User: The target is HynD protein from Desulfovibrionaceae: MCLATPCKIVEFEDDDVARVQVGDSETFIKCVVMLLPEKPAIGEYVLVHAGFAINVVEEEEARKTIALLEEMTELTGVKPVGNTAFDLSE

The starting nanobody, numbered sequentially along its chain, is: QVQLVESGGGLVQAGGSLRLSCAASGFTSDNYLDAWFRRAPGKEREFVAAITSIGGDTFYTDSVKGRFTISRDHAKNTVSLQMNSLRPEDTAVYYCATVNMDTFRPYWGQGTRVTVSA

In silico complex, binder last:
Amino acid sequence: MCLATPCKIVEFEDDDVARVQVGDSETFIKCVVMLLPEKPAIGEYVLVHAGFAINVVEEEEARKTIALLEEMTELTGVKPVGNTAFDLSE
Amino acid sequence: QVQLVESGGGLVQAGGSLRLSCAASGFTSDNYLDAWFRRAPGKEREFVAAITSIGGDTFYTDSVKGRFTISRDHAKNTVSLQMNSLRPEDTAVYYCATVNMDTFRPYWGQGTRVTVSA
């Protein structure tokens, strides 16, 4: 759960549901943003848990985390799990 | 048809406590998020607390952490919000919501008013 891939907000379907890009991938998913203290903007990064955003992450931190997770994937051959952006249907 | 009914609102002095309850009926999803939101007069709705159906994880907005506790009673199919150390700025209409996390469809209650006097 704590190794979630940051997701970039690319559009809103309504005030409460965002479409987000998983890291730098070509995977896009929906998540609920209504729990955040302020409505996030398009282009901001969020950490997603079980289909809802729990934190907004600064862009620089998000990029570092994405790069780290990509490096871990290359070293291990295993993609991170427990991130709603990749697979919550586990 | 899904129905959510809030109860437990009222008038309380600052420093006091209230317990809100939300009874759900007609809901059939196993993967959902129960939440409380509030709207103060002239302000937008804001998130207060949430609890997941799977895992029972809890989340709170910063201004209520340590004062409010969300919980679920599976036997009664109710979600409660224990509100302690209430402040005048907690005055609002409180809404419970259930979000189906497979369809992202929310269901809302009608709200219960909480007034905290100085």

Reply: All structures here, and the effects of every swap, are inferred from computation rather than measured.

User: The first trial is T52I with D57Q, in the binder's CDR2. Thr52 rests against target Phe52, and Asp57 hydrogen-bonds to target His49. These swaps would impair recognition. True?

Reply: True, predicted recognition is severely impaired, and no reliable pose emerges. Ile removes a hydroxyl and adds bulk, while Gln removes a negative charge beside the histidine. Either could be responsible. The starting design remains the parent.

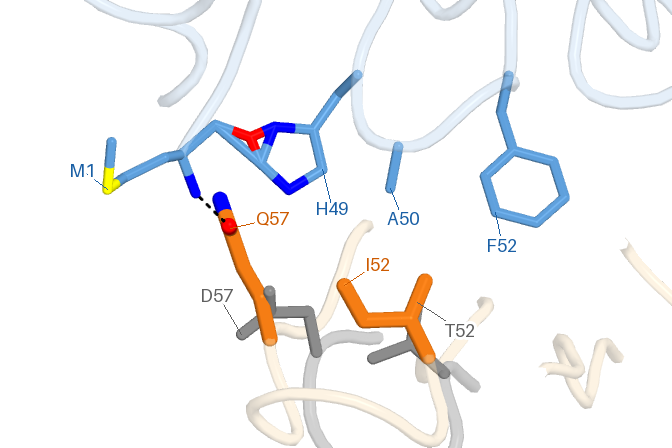
T52I and D57Q near target His49 and Phe52, with old side chains gray, new ones orange and target residues blue. The close-ups each come from a single predicted structure, whose polar contacts are dashed; the text goes by what most predictions agree on, which may be fewer bonds.

User: Binder Leu33, in CDR1, touches target Leu35 and Phe52; Met101, in CDR3, touches target Val32, Gly51 and Phe52. Is L33M with M101Y a help, a hindrance, or neither?

Reply: A major hindrance in the prediction, which cannot place the binder with confidence. A rigid tyrosine ring may not fit where methionine bends, or the patch may need the branched shape of Leu33.

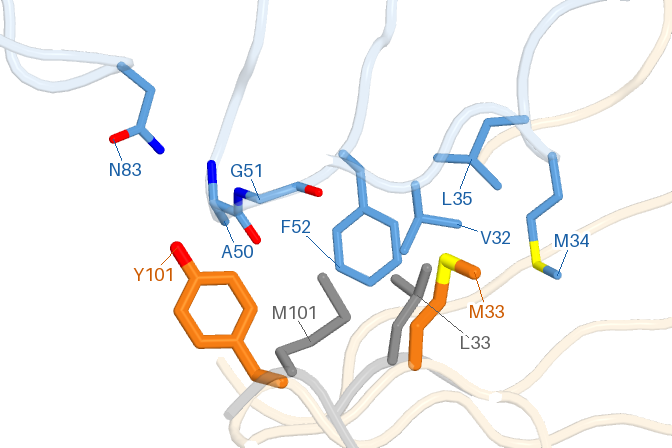
L33M and M101Y near target Val32, Leu35, Gly51 and Phe52.

User: What's the verdict on M101L with F104L? Met101 has those same contacts, and Phe104, also in CDR3, lies along target strand residues Lys30, Cys31 and Val32.

Reply: Favourable: predicted binding improves, and this becomes the parent. Leu101 meets target Ala50 and Phe52, while Leu104 keeps the strand contacts and adds target Val17. Leucine may supply nonpolar contact at 101 with less flexibility than methionine, though neither swap can be credited alone.

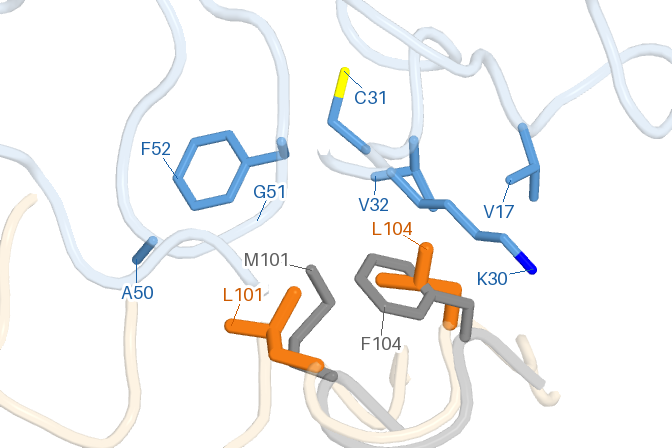
M101L and F104L among target Val17, Lys30, Val32, Ala50 and Phe52.

User: Asp57 bonds to target His49, and CDR3's Pro106 only grazes target Met34. Does the D57E, P106I variant lose affinity?

Reply: No, it is predicted to gain affinity, and both swaps carry forward. Glu57 keeps the hydrogen bond and also leans on the histidine, while Ile106 reaches target Asp16 and Met34. Their extra reach plausibly outweighs the contacts lost between Phe59 and target His49, and between Leu101 and target Ala50.

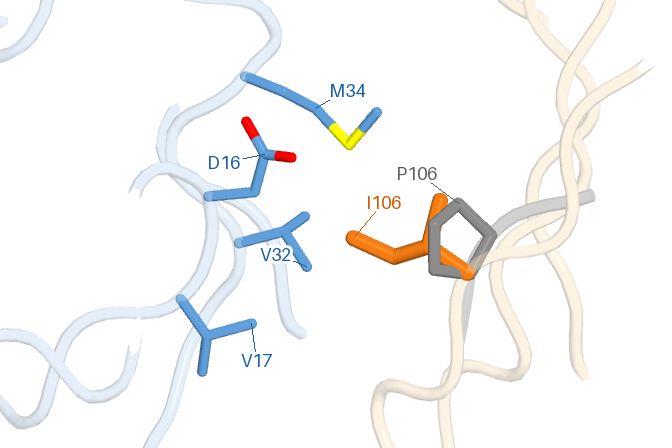
P106I beside target Asp16 and Met34.

User: CDR2's Phe59 touches target Phe52 and Ile54, and Ile106 touches target Asp16 and Met34. F59P with I106F would impair recognition. True?

Reply: True, computed recognition falls sharply, with no dependable pose. Proline removes the aromatic surface and may distort the backbone, while phenylalanine may fit poorly in the isoleucine's place.

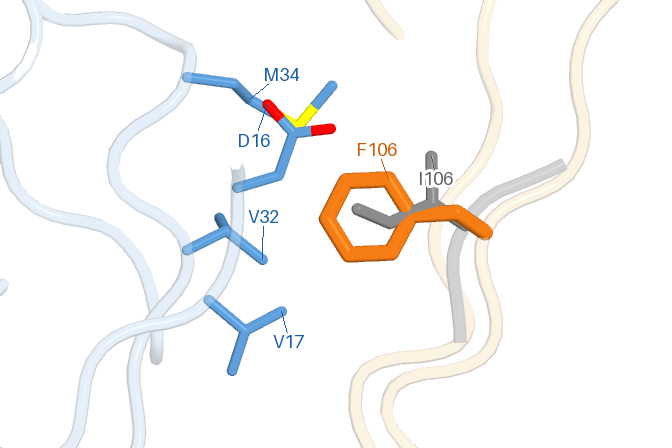
I106F overlaid on the parent's pose, near target Asp16 and Met34.

User: Could you give me your verdict on L33N with I106P: help, hindrance, or neither? Leu33 sits against target Leu35 and Phe52, and Ile106 against target Asp16 and Met34.

Reply: A large predicted hindrance. The binder adopts a different pose, with Asn33 hydrogen-bonding to the backbone of target Ala50 and Pro106 touching target Val32 and Met34. The new bond apparently cannot make up for the packing that leucine and isoleucine provide.

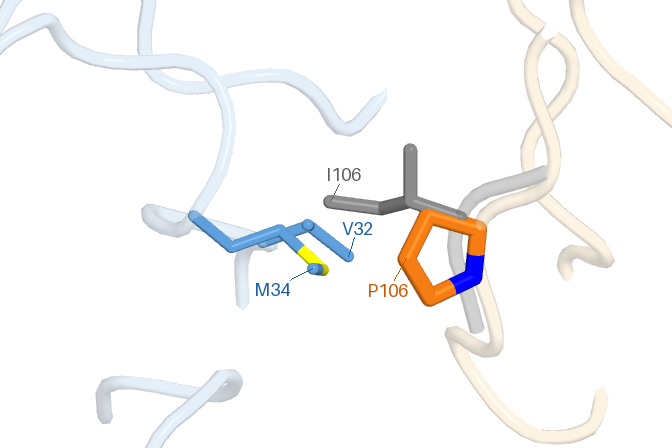
I106P near target Val32 and Met34, with the parent overlaid on the variant's pose.

User: What's the verdict on F59Y with V99W? Phe59 contacts target Phe52 and Ile54, and CDR3's Val99 contacts target Met34.

Reply: Unfavourable, with far weaker predicted binding and no trustworthy pose. Binder framework residues Phe37 and Trp108 already flank that methionine, so another tryptophan may overcrowd it. This trial cannot separate that from the effect of tyrosine's hydroxyl.

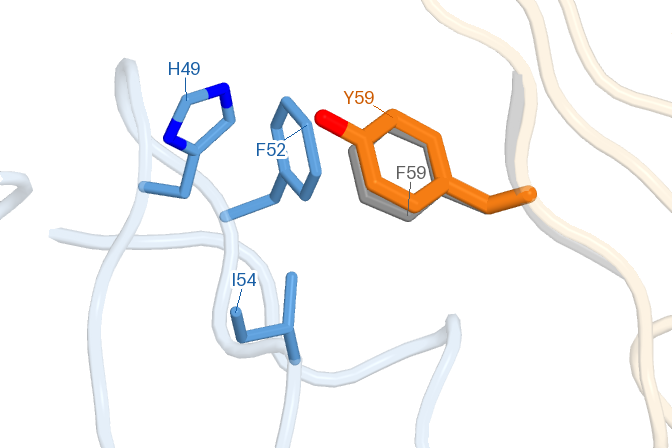
F59Y overlaid on the parent's pose, near target His49, Phe52 and Ile54.

User: Leu101 touches target Phe52, and Ile106 touches target Asp16 and Met34. Does the L101W, I106F variant lose affinity?

Reply: Yes, much of the expected affinity is lost, and the binder's placement is uncertain. Two aromatic replacements may keep CDR3 from settling against the target.

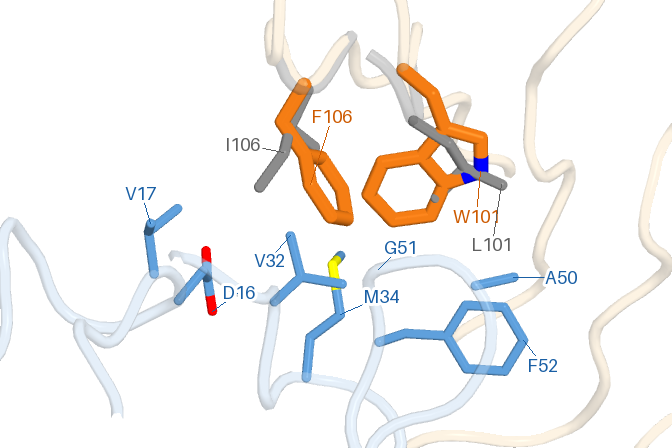
L101W and I106F overlaid on the parent's pose, near target Asp16, Met34 and Phe52.

User: Leu104 lies on target Lys30, Cys31 and Val32, while its neighbour Arg105 has no consistent target contact. L104F with R105T would impair recognition. True?

Reply: Not true; recognition is predicted to improve, making this the parent. Phe104 spans target Val17, Lys30, Cys31 and Gly51, so its broad ring may bridge the strands and the nearby loop. Thr105 has no lasting contact either, but could contribute indirectly through loop shape or charge.

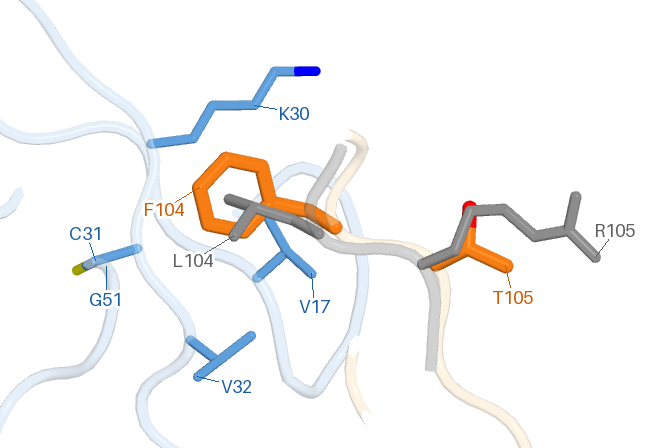
L104F and R105T with target Val17, Lys30, Cys31 and Gly51.

User: Val99 and Ile106 both touch target Met34, and Ile106 also meets target Asp16. Does V99Y with I106R help, hinder, or neither?

Reply: It greatly hinders modelled binding, leaving no credible pose. Arginine could in principle pair with the aspartate, but both replacements bring bulk and polarity to a site that seems to suit compact nonpolar groups.

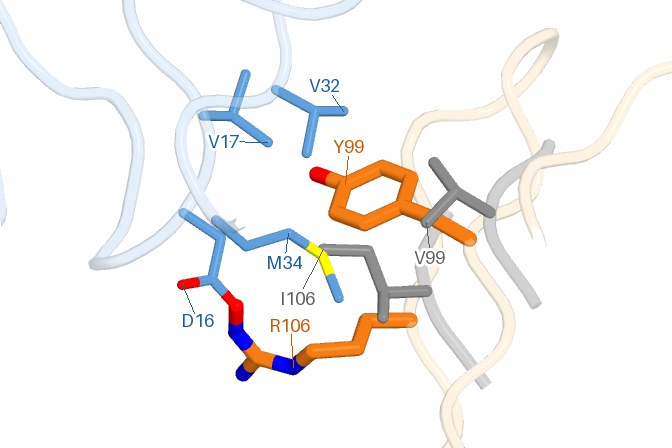
V99Y and I106R near target Asp16 and Met34.

User: What's the verdict on F104E with I106W? Phe104 covers target Val17, Lys30, Cys31 and Gly51; Ile106 covers target Asp16 and Met34.

Reply: Strongly unfavourable for predicted binding, with no well-defined complex. Despite the nearby lysine, glutamate probably suits this largely nonpolar patch poorly, and tryptophan may be too large at 106.

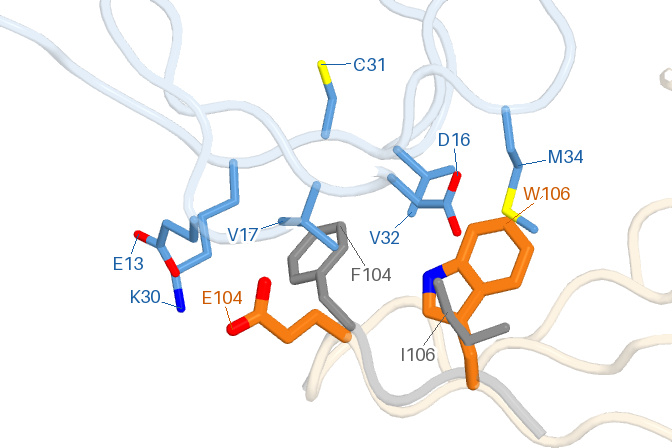
F104E and I106W overlaid on the parent's pose, near target Asp16, Val17, Lys30 and Met34.

User: In this parent, Phe59 touches target Phe52, and Val99 touches target Met34. Does the F59Y, V99I variant lose affinity?

Reply: No, predicted affinity is roughly preserved, and the parent stays. Tyr59 contacts target Leu35, Phe52 and Ile54, and Ile99 keeps target Met34, while Glu57 loses its packing against target His49. Tolerance of tyrosine here points to tryptophan as the likelier problem in the F59Y, V99W pair.

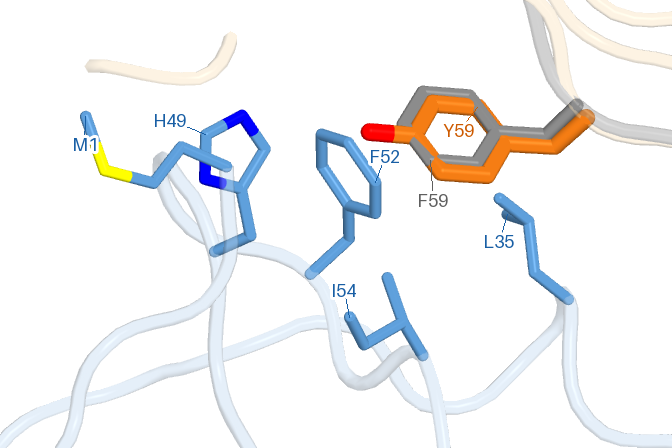
F59Y beside target Leu35, Phe52 and Ile54.

User: Leu101 now rests on target Gly51, and Phe104 on target Val17, Lys30, Cys31 and Gly51. L101Y with F104V would impair recognition. True?

Reply: True, modelled recognition is badly impaired, and no pose is convincing. Valine is probably too short to cover the ring's patch, and tyrosine at 101 may crowd the target loop.

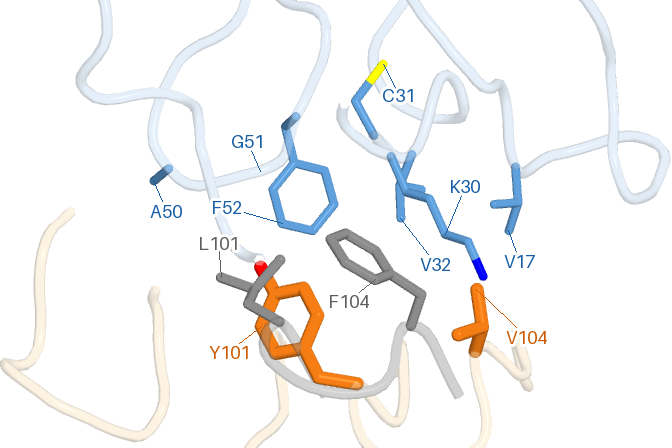
L101Y and F104V near target Val17, Lys30, Cys31 and Gly51.

User: Is L101F with I106Y a help, a hindrance, or neither? Leu101 touches target Gly51, and Ile106 touches target Asp16 and Met34.

Reply: A predicted hindrance, though a less drastic one. Phe101 contacts target Ala50, Gly51 and Phe52. Tyr106 hydrogen-bonds to target Asp14 and touches target Asp16, Val17 and Met34. However, Glu57 stops packing against target His49, and Phe104 loses target Val17. The rings may win their contacts at the expense of the fit elsewhere.

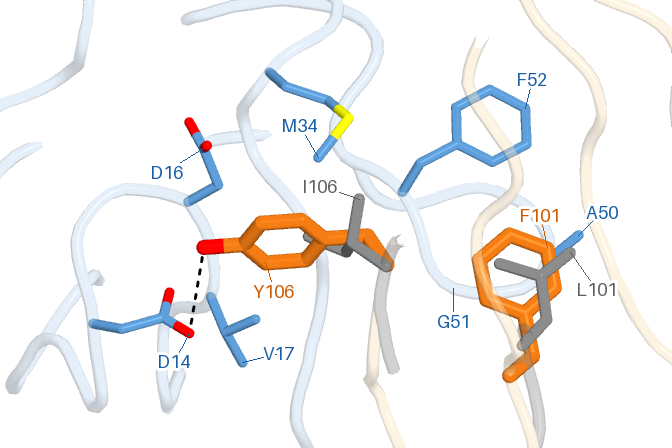
L101F and I106Y among target Asp14, Asp16, Met34, Gly51 and Phe52.

User: What's the verdict on F59A with L101F? Phe59 leans on target Phe52, and Leu101 on target Gly51.

Reply: Unfavourable, with much weaker computed binding. Ala59 touches target Phe86 instead, Phe101 again meets target Ala50, Gly51 and Phe52, and Phe104 again loses target Val17. The steeper drop than in the previous trial suggests that the ring at 59 matters, although those variants also differ at 106.

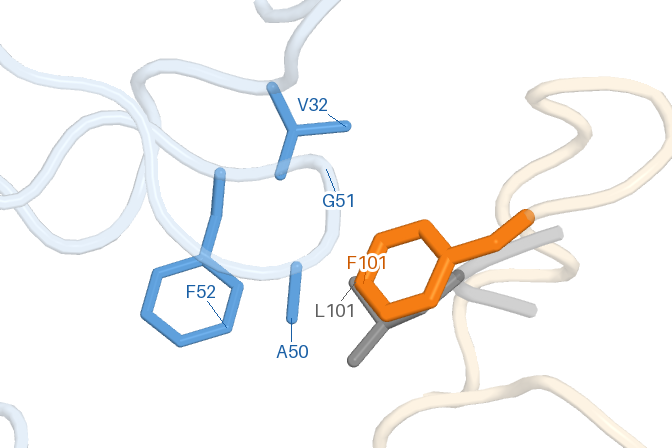
L101F beside target Ala50, Gly51 and Phe52.

User: Leu33 contacts target Leu35 and Phe52, and Leu101 contacts target Gly51. Does the L33N, L101M variant lose affinity?

Reply: Yes, predicted affinity is lost. Asn33 bonds to the backbone of target Ala50 and keeps target Phe52, but leaves target Leu35; Met101 keeps target Gly51. Binder Ala50 and Phe59 gain target Phe52 and His49 respectively, while binder Thr52, Val99 and Phe104 lose target Phe52, Met34 and Gly51. Both Asn33 variants fare poorly, which hints that this position wants a nonpolar side chain.

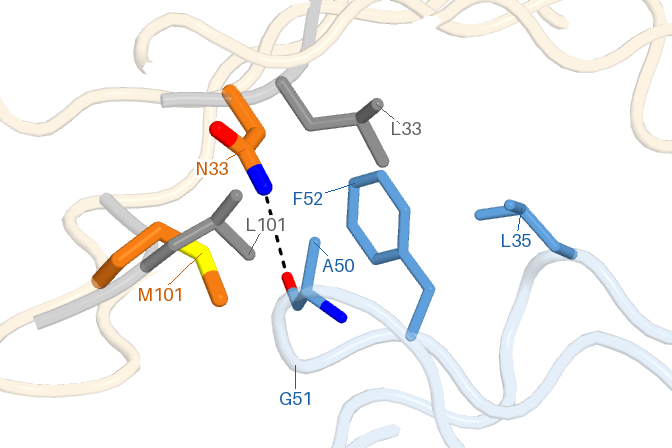
L33N and L101M near target Leu35, Ala50, Gly51 and Phe52.

User: Glu57 bonds to and rests against target His49, and Leu101 touches target Gly51. E57V with L101N would impair recognition. True?

Reply: True, recognition is expected to suffer greatly, and the binder has no clear placement. Valine's side chain cannot form the hydrogen bond, and asparagine makes a nonpolar contact polar. Both plausibly contribute.

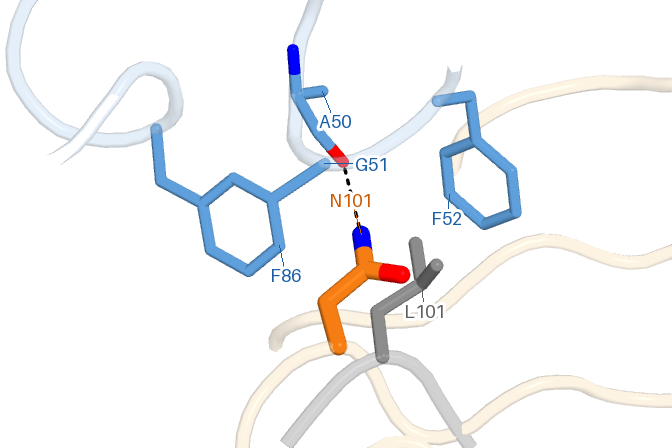
L101N near target Ala50, Gly51 and Phe52.

User: Binder Thr52 and Phe59 both touch target Phe52. Would T52F with F59Y help, hinder, or neither?

Reply: It hinders heavily in the prediction, with no reliable arrangement of the two proteins. Since Tyr59 is tolerated alongside Ile99, suspicion falls on the large ring replacing the binder's small threonine.

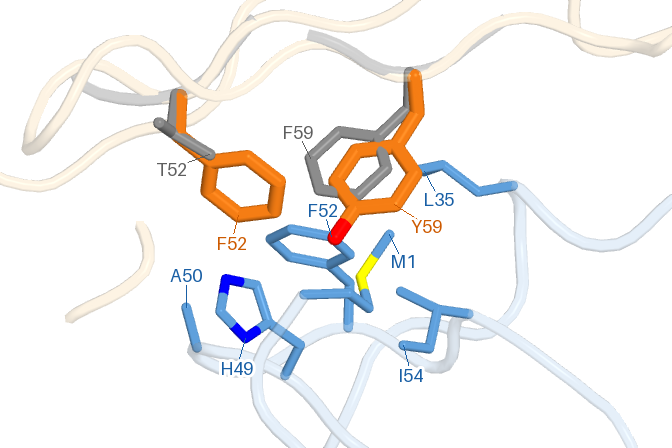
T52F and F59Y overlaid on the parent's pose, near target His49, Phe52 and Ile54.

User: What's the verdict on V99W with I106W? Both old residues touch target Met34, and Ile106 also touches target Asp16.

Reply: Very unfavourable: predicted binding is far weaker and the pose is unresolved. Two tryptophans probably need more room than the space around the methionine offers.

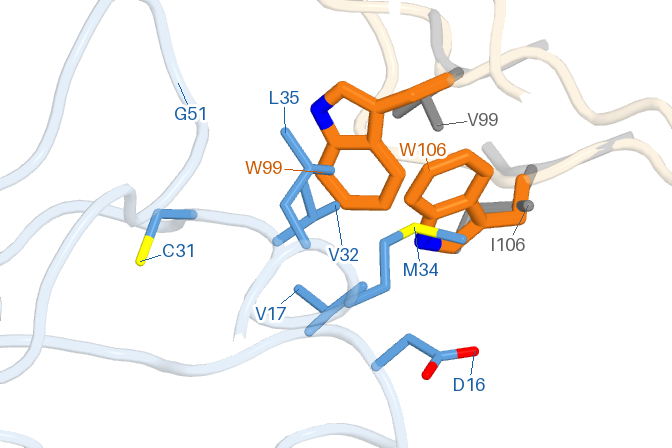
V99W and I106W overlaid on the parent's pose, near target Asp16, Val32 and Met34.

User: Which design comes out best overall?

Reply: The parent that emerges from the L104F, R105T trial: QVQLVESGGGLVQAGGSLRLSCAASGFTSDNYLDAWFRRAPGKEREFVAAITSIGGETFYTDSVKGRFTISRDHAKNTVSLQMNSLRPEDTAVYYCATVNLDTFTIYWGQGTRVTVSA

It carries D57E, M101L, R105T and P106I, with position 104 back at its starting phenylalanine. Its predicted binding is far better than the starting design's, and its interface is modelled with confidence.

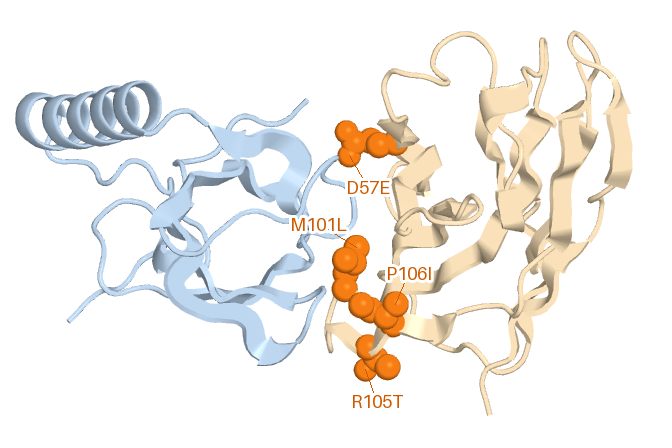
The final complex, with the target pale blue, the binder pale orange and side chains that differ from the start as orange spheres.

User: What does this target want from a binder?

Reply: The predictions favour closely fitted nonpolar packing, supported by polar anchors. Target Met34 takes compact, branched side chains, Val or Ile at binder 99 and Ile at 106, alongside framework Phe37 and Trp108. Target Leu35 and Phe52 are covered by binder Leu33, framework Phe47, a small Thr52 and an aromatic Phe or Tyr at 59. Binder Leu101 suits target Gly51, while Phe104 spans the neighbouring strands. The anchors are binder Glu57, hydrogen-bonded to target His49, and framework Arg45, salt-bridged to target Asp16, though no swap tests the framework.

The predictions disfavour aromatics at binder 52, 99, 101 and 106, polar replacements at 33, 101 and 104, and losing the ring at 59 or the acid at 57. Because the swaps come in pairs, each preference is an inference, but preserving the overall fit appears to matter more than adding contacts with bigger side chains.